The target is SSU ribosomal protein S30P/sigma 54 modulation protein from Enterobacterales.

Target sequence: MLVNITSKQMEITPAIRSHVEDRLNKLNKWQVNLINPHIVLSKEPQGFLVDATIGTPNGTLVASAKHEDMYTAINELLTKLERQLNKVQHKGEARRADHSVKESNLNLEI

Starting minibinder sequence: QELTEEEDEEEIRRAERAFDELSREFRAIREEVRRLKREGRITKEQAIERFRRLAERRIERIVRKYRGLNKFDIEFLRLMPEWNIAVLRDNL

Backbone model:
Amino acid sequence: MLVNITSKQMEITPAIRSHVEDRLNKLNKWQVNLINPHIVLSKEPQGFLVDATIGTPNGTLVASAKHEDMYTAINELLTKLERQLNKVQHKGEARRADHSVKESNLNLEI
Amino acid sequence: QELTEEEDEEEIRRAERAFDELSREFRAIREEVRRLKREGRITKEQAIERFRRLAERRIERIVRKYRGLNKFDIEFLRLMPEWNIAVLRDNL
């Protein structure tokens, strides 16, 4: 699967691309059709910020992570995406979804 | 089929252990060069070059210690020094 990976501050090397694509394939156990998967890598004074926006037939996945190490930031992002893929696959099994699936404290972090 | 899935899980865990160990070592090197720079013992450029040399040595040790890393994991490890330097430069 091909992922659109971009950054304003650093080169997206084959190693970064291969790592992200391999891990995203492995965490996508249900082989959900991913629509325009886009990951943005950014350098910040304290480390790295990674953001993802990925369409699926059943909704859009949005996640972000920060860490002083690029490897760790990417893997934290992928873990968050895995959790969301789980929710997308089980949405028909959630008999009453009375609350938002986007519950998060992300607005408090910089 | 089952063996392939178990081999994939072990490969991932091995890579995670290698990256975790290297991350801890890089943090220690960053702390040392920041201290030396703050104490006036080395310049900013000397701190960056010291980090680069030590980081590259650590990568080679990690690659020898963690046999079975695939080539993309090794290439990713080898990119980490320059990414760390980019952040370090902002904080020296």

All structures and outcomes here are computed predictions, not laboratory measurements.

The first design carries p.Ala86Ser, in binder helix 3, where alanine rests against the target's Lys43. Computed against the starting sequence, the outcome is strongly positive for binding, and this design becomes the incumbent, the base for further mutations. Ser86 only grazes target Lys43 and Phe48. Elsewhere, binder Phe19 meets target His19 and binder Asp20 packs against and hydrogen-bonds to target Tyr71, while binder Arg27 loses its salt bridge to target Glu68. The benefit may be indirect, through a better seating of helix 1.

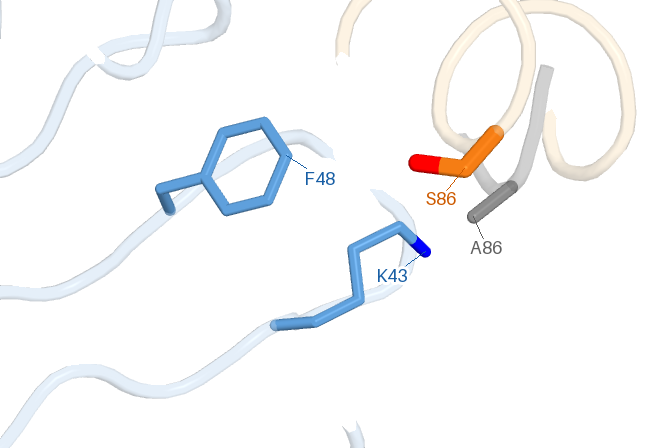
The p.Ala86Ser site, with the old side chain gray, the new one orange, and target Lys43 and Phe48 blue. The close-ups each come from a single predicted structure, whose polar contacts are dashed; the text follows the consensus of the predictions, so the two can differ.

In p.Trp83Met+p.Asp90Gln, two helix 3 residues change: the tryptophan lies against target Ile16, Phe48 and Met70, and the aspartate pairs with target Lys43 and touches Pro45. On this prediction, the pair would make binding much weaker. The model cannot place the variant reliably. Methionine may cover the hydrophobic patch less well than a broad indole ring, but neither mutation is tested alone.

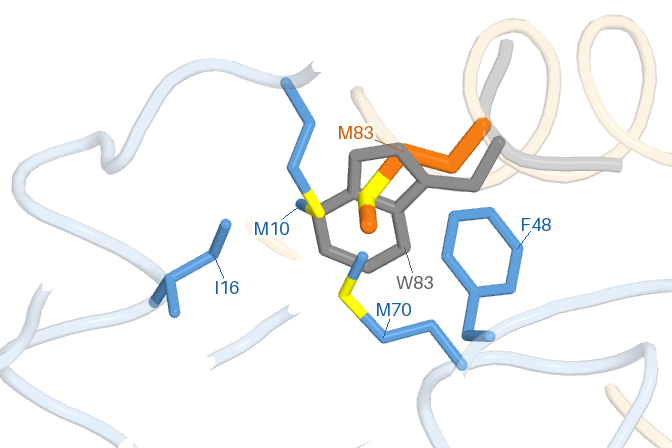
The p.Trp83Met mutation laid onto the earlier pose, with target Met10, Ile16, Phe48 and Met70.

The design p.Arg34Tyr+p.Asp90Tyr replaces the helix 1 arginine that pairs with target Glu68, along with the aspartate facing target Lys43 and Pro45. With both tyrosines engineered in, the target is predicted to find the binder a far looser partner. No dependable arrangement of the complex emerges, so lost charge and added bulk remain possible causes at either position.

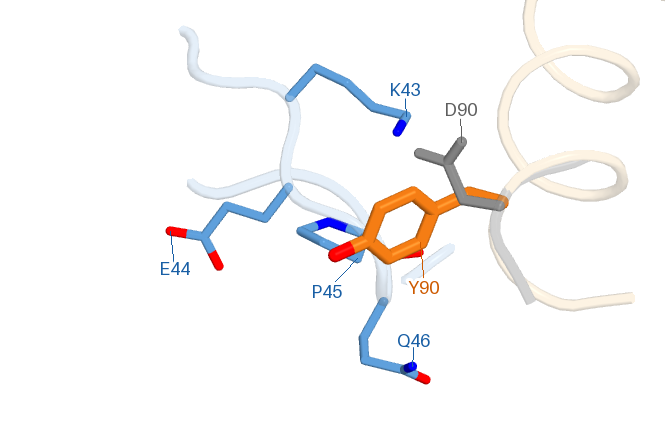
The p.Asp90Tyr mutation laid onto the earlier pose, with target Lys43, Glu44, Pro45 and Gln46.

The mutation p.Met80Val alters a helix 3 residue that only brushes target Asp69 and Tyr71. Carrying it, the binder is expected to attach much less firmly. Valine brushes the same residues, but the binder shifts: its Ser86 and Asn91 gain hydrogen bonds to target Lys43 and Gln46, while its Glu16 and Asp20 lose hold of target Arg23 and Tyr71. A short, β-branched side chain perhaps supports the original seating less well than flexible methionine.

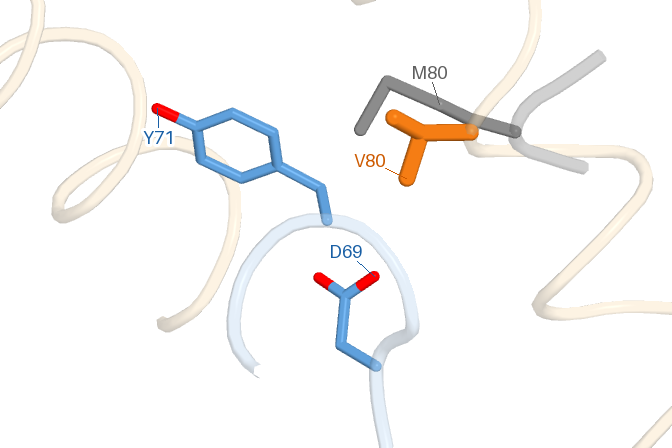
The p.Met80Val site beside target Asp69 and Tyr71.

Near the start of helix 1, p.Asp8Leu replaces an aspartate in marginal contact with target Lys26. Computed against the incumbent, the outcome is flat for binding, and the mutation is not kept. Leucine finds no lasting partner, and binder Ser23 loses a hydrogen bond to target Thr72. The position seems too peripheral for a hydrophobic side chain to bury useful surface.

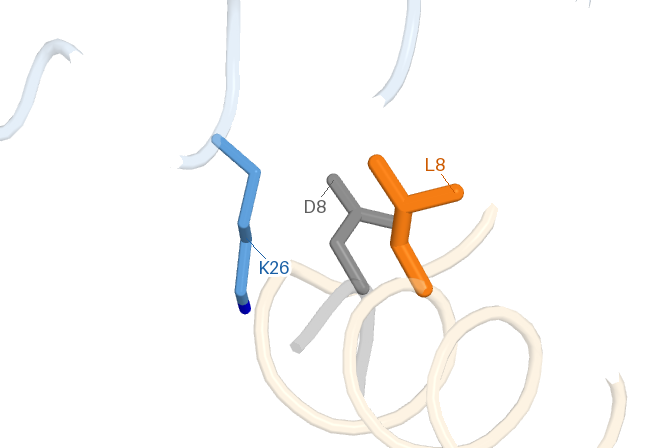
The p.Asp8Leu site with target Lys26.

In helix 3, p.Val87Leu enlarges a side chain that sits against target Gly47 and Phe48. On this prediction, it would make binding much weaker. Leucine keeps those neighbors, but the binder moves. Its Glu5 and Glu11 form salt bridges with target Lys29 and Lys26, while its Phe19 and Asp20 part from target His19 and Tyr71. The site probably has little room for an extra carbon.

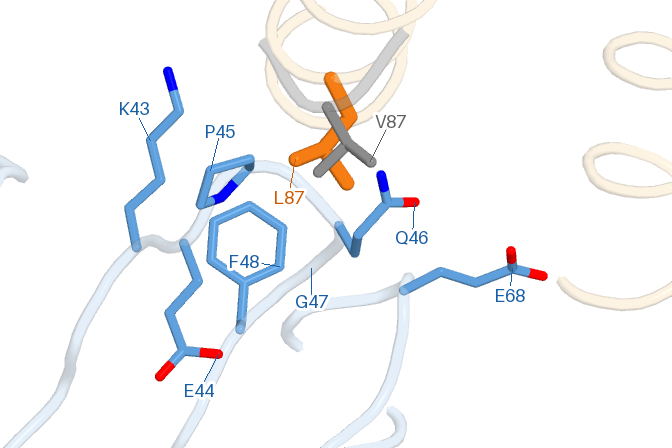
The p.Val87Leu site with target Lys43 through Phe48, and Glu68.

The mutation p.Glu11Arg reverses the charge of a helix 1 residue with no persistent target contact. If it is engineered into this binder, the target is predicted to find it a tighter partner, and the design becomes the incumbent. Arg11 forms a salt bridge with target Asp22, and binder Glu16 gains one with target Lys26. These pairings apparently outweigh the approach of binder Asp8 and Asp73 to the like-charged Asp22.

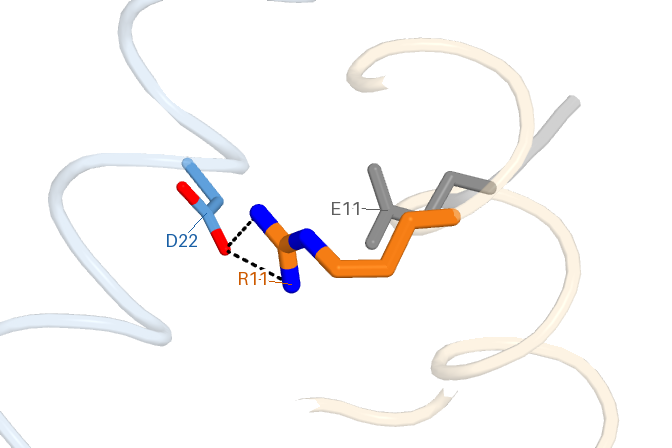
The p.Glu11Arg site with target Asp22.

With p.Phe76Gln, a polar amide replaces the helix 3 ring that nestles among target Ala15, Ile16, His19 and Tyr71. Carrying glutamine, the binder is expected to attach far less firmly. Its position on the target becomes uncertain. The likely reason is that this patch favors a broad nonpolar face, which glutamine cannot supply.

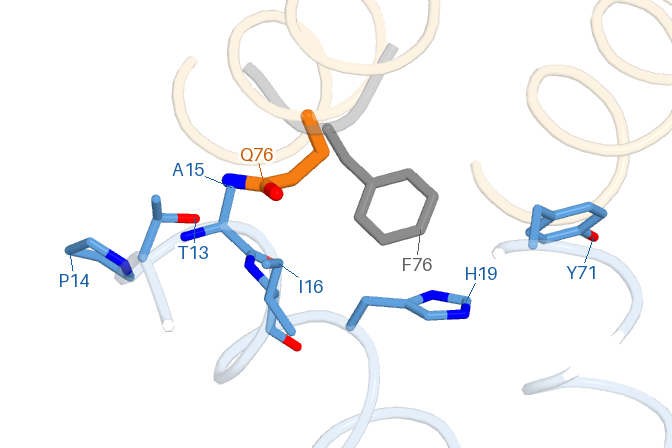
The p.Phe76Gln mutation laid onto the earlier pose, with target Thr13 through Ile16, His19 and Tyr71.

The design p.Arg34Pro changes a helix 1 partner of target Glu68. Computed against the incumbent, the outcome is strongly negative for binding. Proline makes no sustained contact with the target. The missing salt bridge need not be the cause, since proline also lacks a backbone amide hydrogen and may distort the helix.

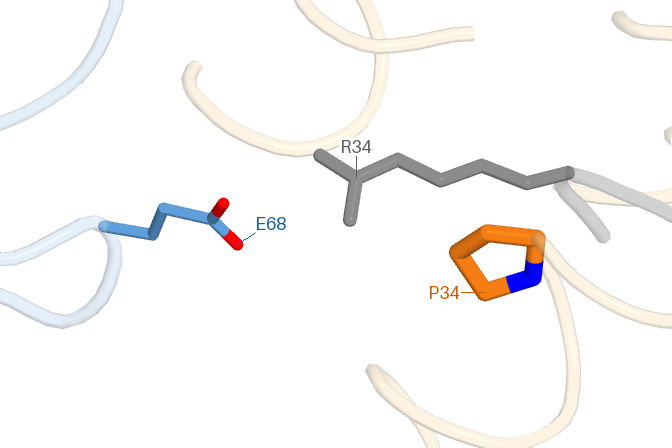
The p.Arg34Pro site with target Glu68.

In p.Phe76Met, a flexible hydrophobic chain replaces the ring lying against target Ala15, Ile16, His19 and Tyr71. On this prediction, methionine would make binding much weaker. The model settles on no trustworthy complex. Together with the glutamine result, this suggests that hydrophobicity alone is insufficient, and that the ring's size and flat shape matter.

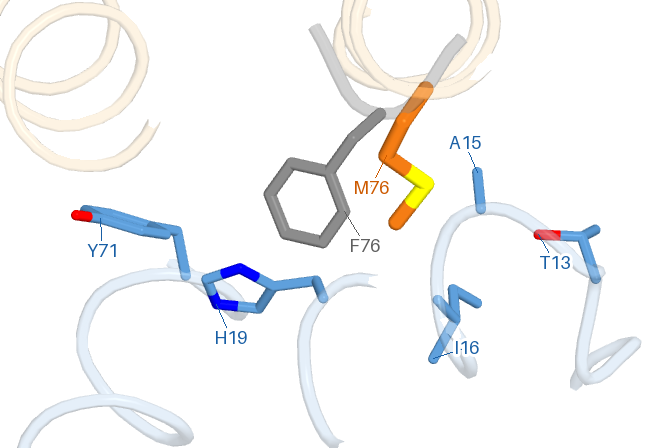
The p.Phe76Met mutation laid onto the earlier pose, with target Thr13, Ala15, Ile16, His19 and Tyr71.

The mutation p.Arg34Gln puts a neutral side chain in place of the arginine paired with target Glu68. With this change, the target is predicted to find the binder a much looser partner. Gln34 has no stable contact, and the binder shifts, separating its Glu16 from target Lys26 and its Ser23 from target Tyr71. Glutamine suits a helix well, so the cost may lie in this wider rearrangement.

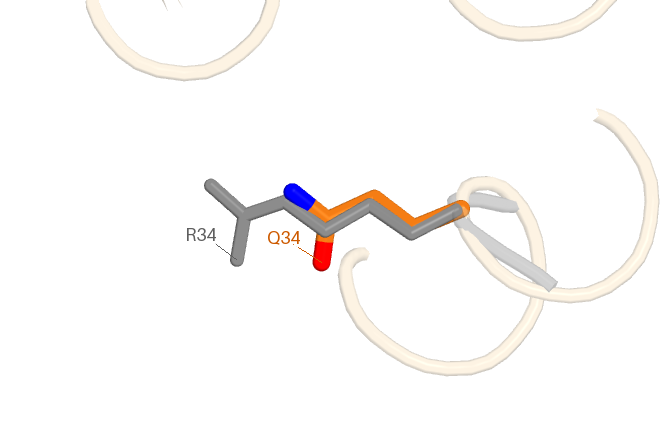
The p.Arg34Gln site, with the old binder laid onto the new pose and no target residue near enough to draw.

The design p.Glu10Arg+p.Glu16Asp changes two helix 1 glutamates. The first has no regular target contact, while the second lies against target Arg23 and forms salt bridges with it and Lys26. Carrying both mutations, the binder is expected to attach more firmly, and this becomes the incumbent. Arg10 stays unengaged, and Asp16 keeps only the Arg23 bridge. Binder Ile12 now meets target Arg23 and binder Asp73 leaves target Asp22, though binder Phe76 and Leu79 lose contact with target Ile16 and Thr13. Reduced repulsion or closer helix 1 packing may help, but neither mutation can be credited separately.

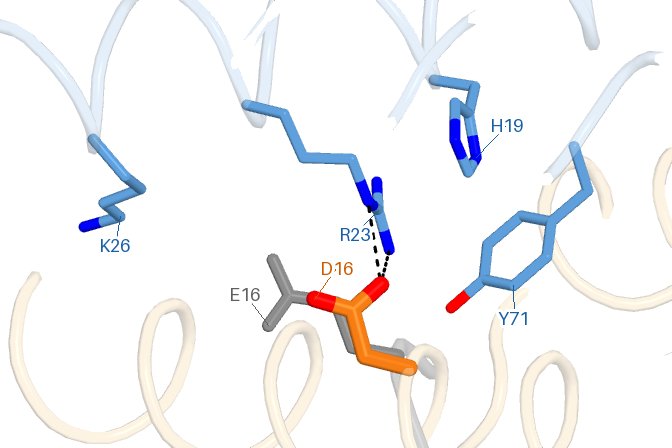
The p.Glu16Asp site with target His19, Arg23, Lys26 and Tyr71.

In helix 3, p.Asp90Glu lengthens the acid that pairs with target Lys43 and touches Pro45. Computed against the incumbent, the outcome is flat for binding, so aspartate stays. Glu90 still touches Pro45 but loses the salt bridge, and binder Asn91 loses its hydrogen bond to the Pro45 backbone. These polar contacts appear to contribute little, perhaps because water competes for them.

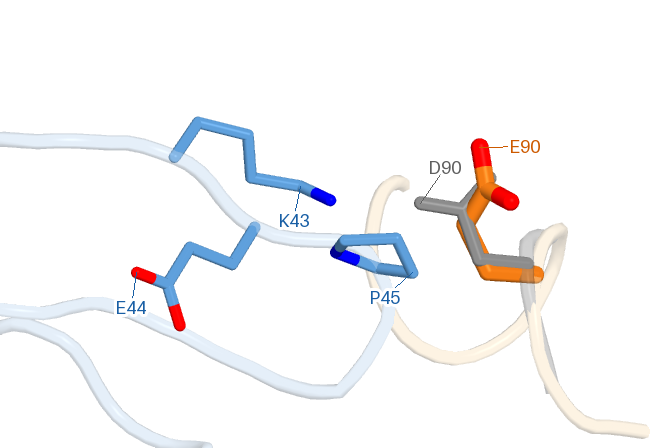
The p.Asp90Glu site with target Lys43, Glu44 and Pro45.

The helix 1 pair p.Phe19Leu+p.Arg34Ala replaces the ring against target His19 and Tyr71 and the arginine bridging to target Glu68. On this prediction, binding would be about the same, and the incumbent stands. Leu19 retains only Tyr71, and Ala34 makes no lasting contact. Binder Phe76 regains target Ile16, while binder Ser23 and Met80 stop packing against Tyr71. The Arg34 bridge thus seems dispensable in this background, and its loss alone does not readily explain the proline and glutamine results.

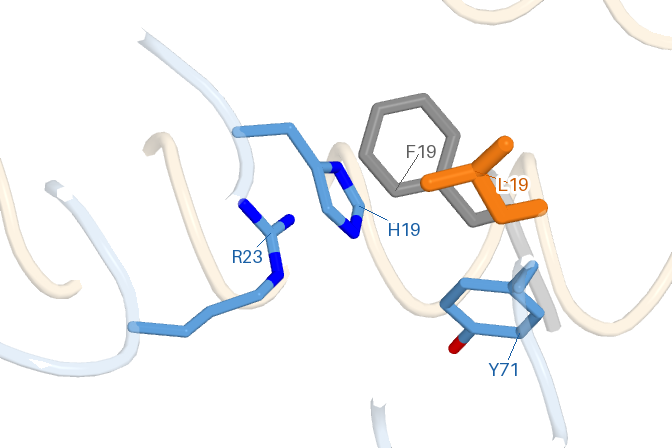
The p.Phe19Leu site in the paired design, with target His19, Arg23 and Tyr71.

The mutation p.Ile12Val trims a helix 1 side chain lying against target Asp22, Arg23 and Lys26. If it is engineered in, the target is predicted to find the binder an essentially unchanged partner, and isoleucine is retained. Valine merely skims the same residues, which suggests that close packing on this charged surface adds little.

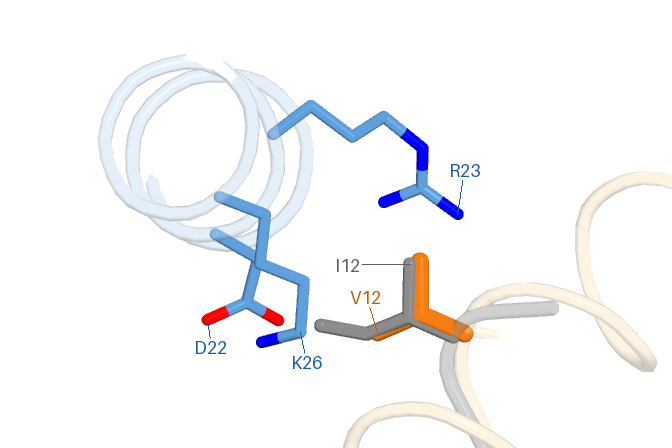
The p.Ile12Val site with target Asp22, Arg23 and Lys26.

The design p.Phe19Arg+p.Asn84Gln changes the ring on target His19 and Tyr71, together with a helix 3 asparagine that just reaches target Asp69. Carrying both, the binder is expected to attach less firmly. Arg19 preserves the ring's contacts but brings positive charge near target Arg23, while Gln84 hydrogen-bonds to Asp69. Binder Ile12 loses Arg23, and binder Leu79 trades target Ile16 for Thr13. Repulsion is a plausible cause, although the two mutations are not separated.

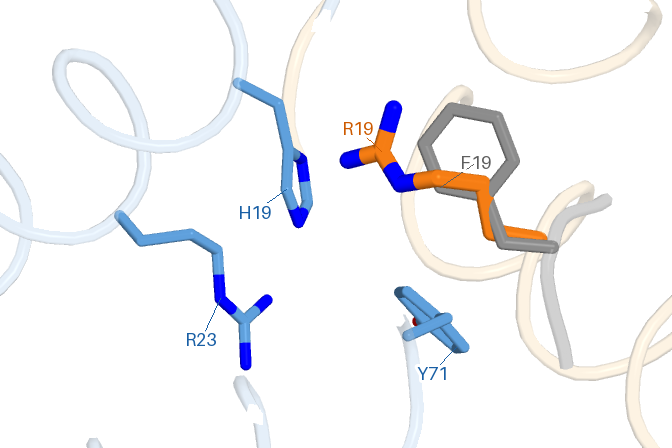
The p.Phe19Arg site with target His19, Arg23 and Tyr71.

In helix 1, p.Asp20Ser shortens a residue that both leans on and hydrogen-bonds to target Tyr71. Computed against the incumbent, the outcome is flat for binding, and serine is not adopted. Ser20 hardly reaches the tyrosine, but binder Asp16 picks up a hydrogen bond to it and a salt bridge to target Lys26. This neighbor, one helical turn away, probably compensates.

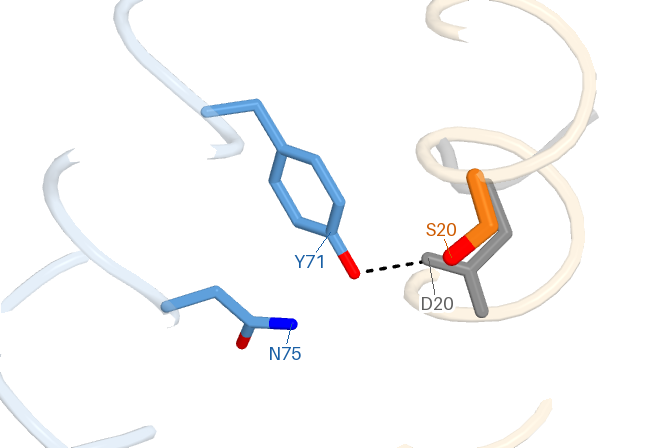
The p.Asp20Ser site with target Tyr71 and Asn75.

The mutation p.Arg30His replaces a helix 1 arginine that lies along target Glu68 and forms a salt bridge with it. On this prediction, it would make binding much weaker. Histidine holds no steady contact, and gains elsewhere, including a bridge from binder Asp16 to target Lys26, do not make up the difference. Being shorter and mostly neutral, histidine probably lacks the reach and charge to engage Glu68.

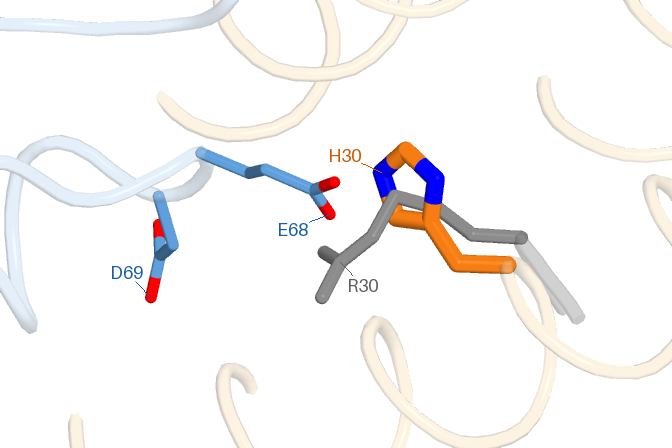
The p.Arg30His site with target Glu68 and Asp69.

On its own, p.Phe19Leu exchanges the ring against target His19 and Tyr71 for an aliphatic side chain. The target is predicted to find this binder an about equally good partner, so the incumbent remains. Leucine keeps Tyr71 and releases His19; binder Phe76 regains target Ile16, and binder Met80 loses Tyr71. A smaller hydrophobic residue seems sufficient, which also suggests that leucine hides no large penalty from p.Arg34Ala in the earlier pair.

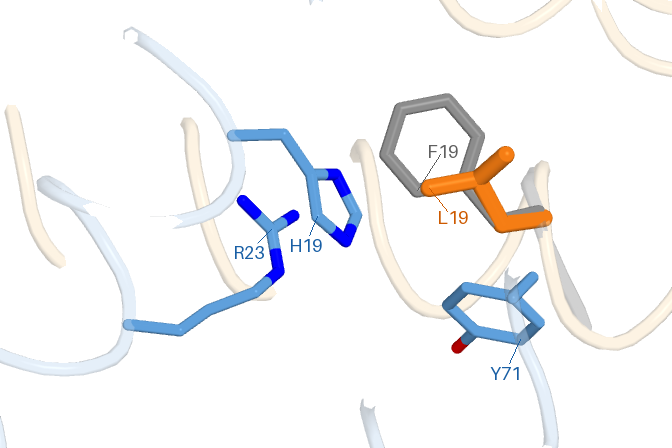
The single mutation p.Phe19Leu with target His19, Arg23 and Tyr71.

The best design overall is p.Glu10Arg+p.Glu11Arg+p.Glu16Asp+p.Ala86Ser. Its interface is modelled with confidence, and its predicted binding is far better than that of the starting minibinder.

Final sequence: QELTEEEDERRIRRADRAFDELSREFRAIREEVRRLKREGRITKEQAIERFRRLAERRIERIVRKYRGLNKFDIEFLRLMPEWNISVLRDNL

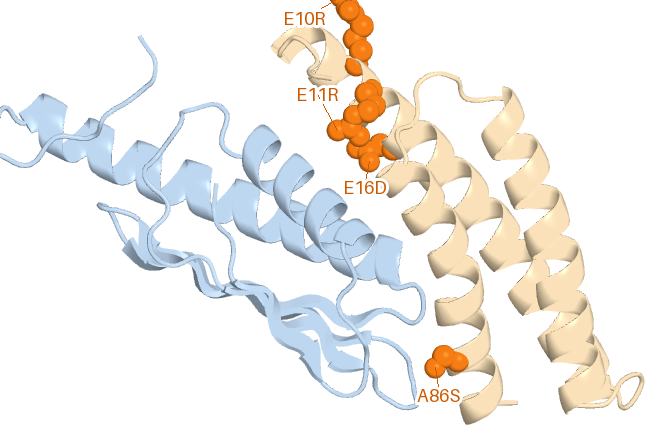
The whole final complex, with the target pale blue, the binder pale orange, and side chains that differ from the start as orange spheres.

The predictions favor a binder with closely fitted hydrophobic side chains on helix 3: an aromatic ring at position 76 against target Ala15, His19 and Tyr71, a compact valine at 87 against target Gly47 and Phe48, and methionine over valine at 80. Binder Trp83 covers target Ile16, Phe48 and Met70 and probably belongs to this core, although the evidence comes from a paired mutation. At 86, serine is strongly preferred to alanine despite little direct contact.

On helix 1, they favor charges that complement the target: binder Arg30 for target Glu68, binder Arg11 for target Asp22, and an acid at 16 for target Arg23, with aspartate tested only alongside binder Arg10. Binder position 19 accepts phenylalanine or leucine, and the single mutations at 8, 12, 20 and 90 make little predicted difference.

The changes to avoid, on these predictions, are removing the binder's ring at 76, enlarging 87 to leucine, shortening 80 to valine, replacing Arg30 with histidine and, less certainly, placing a positive charge at 19 beside target Arg23. Binder position 34 is safest as arginine, since alanine is tolerated in one setting but proline and glutamine fare badly. Both side-chain fit and the seating of the whole binder seem to matter: variants that gain polar contacts while shifting away from target Tyr71 are still predicted to bind much more weakly.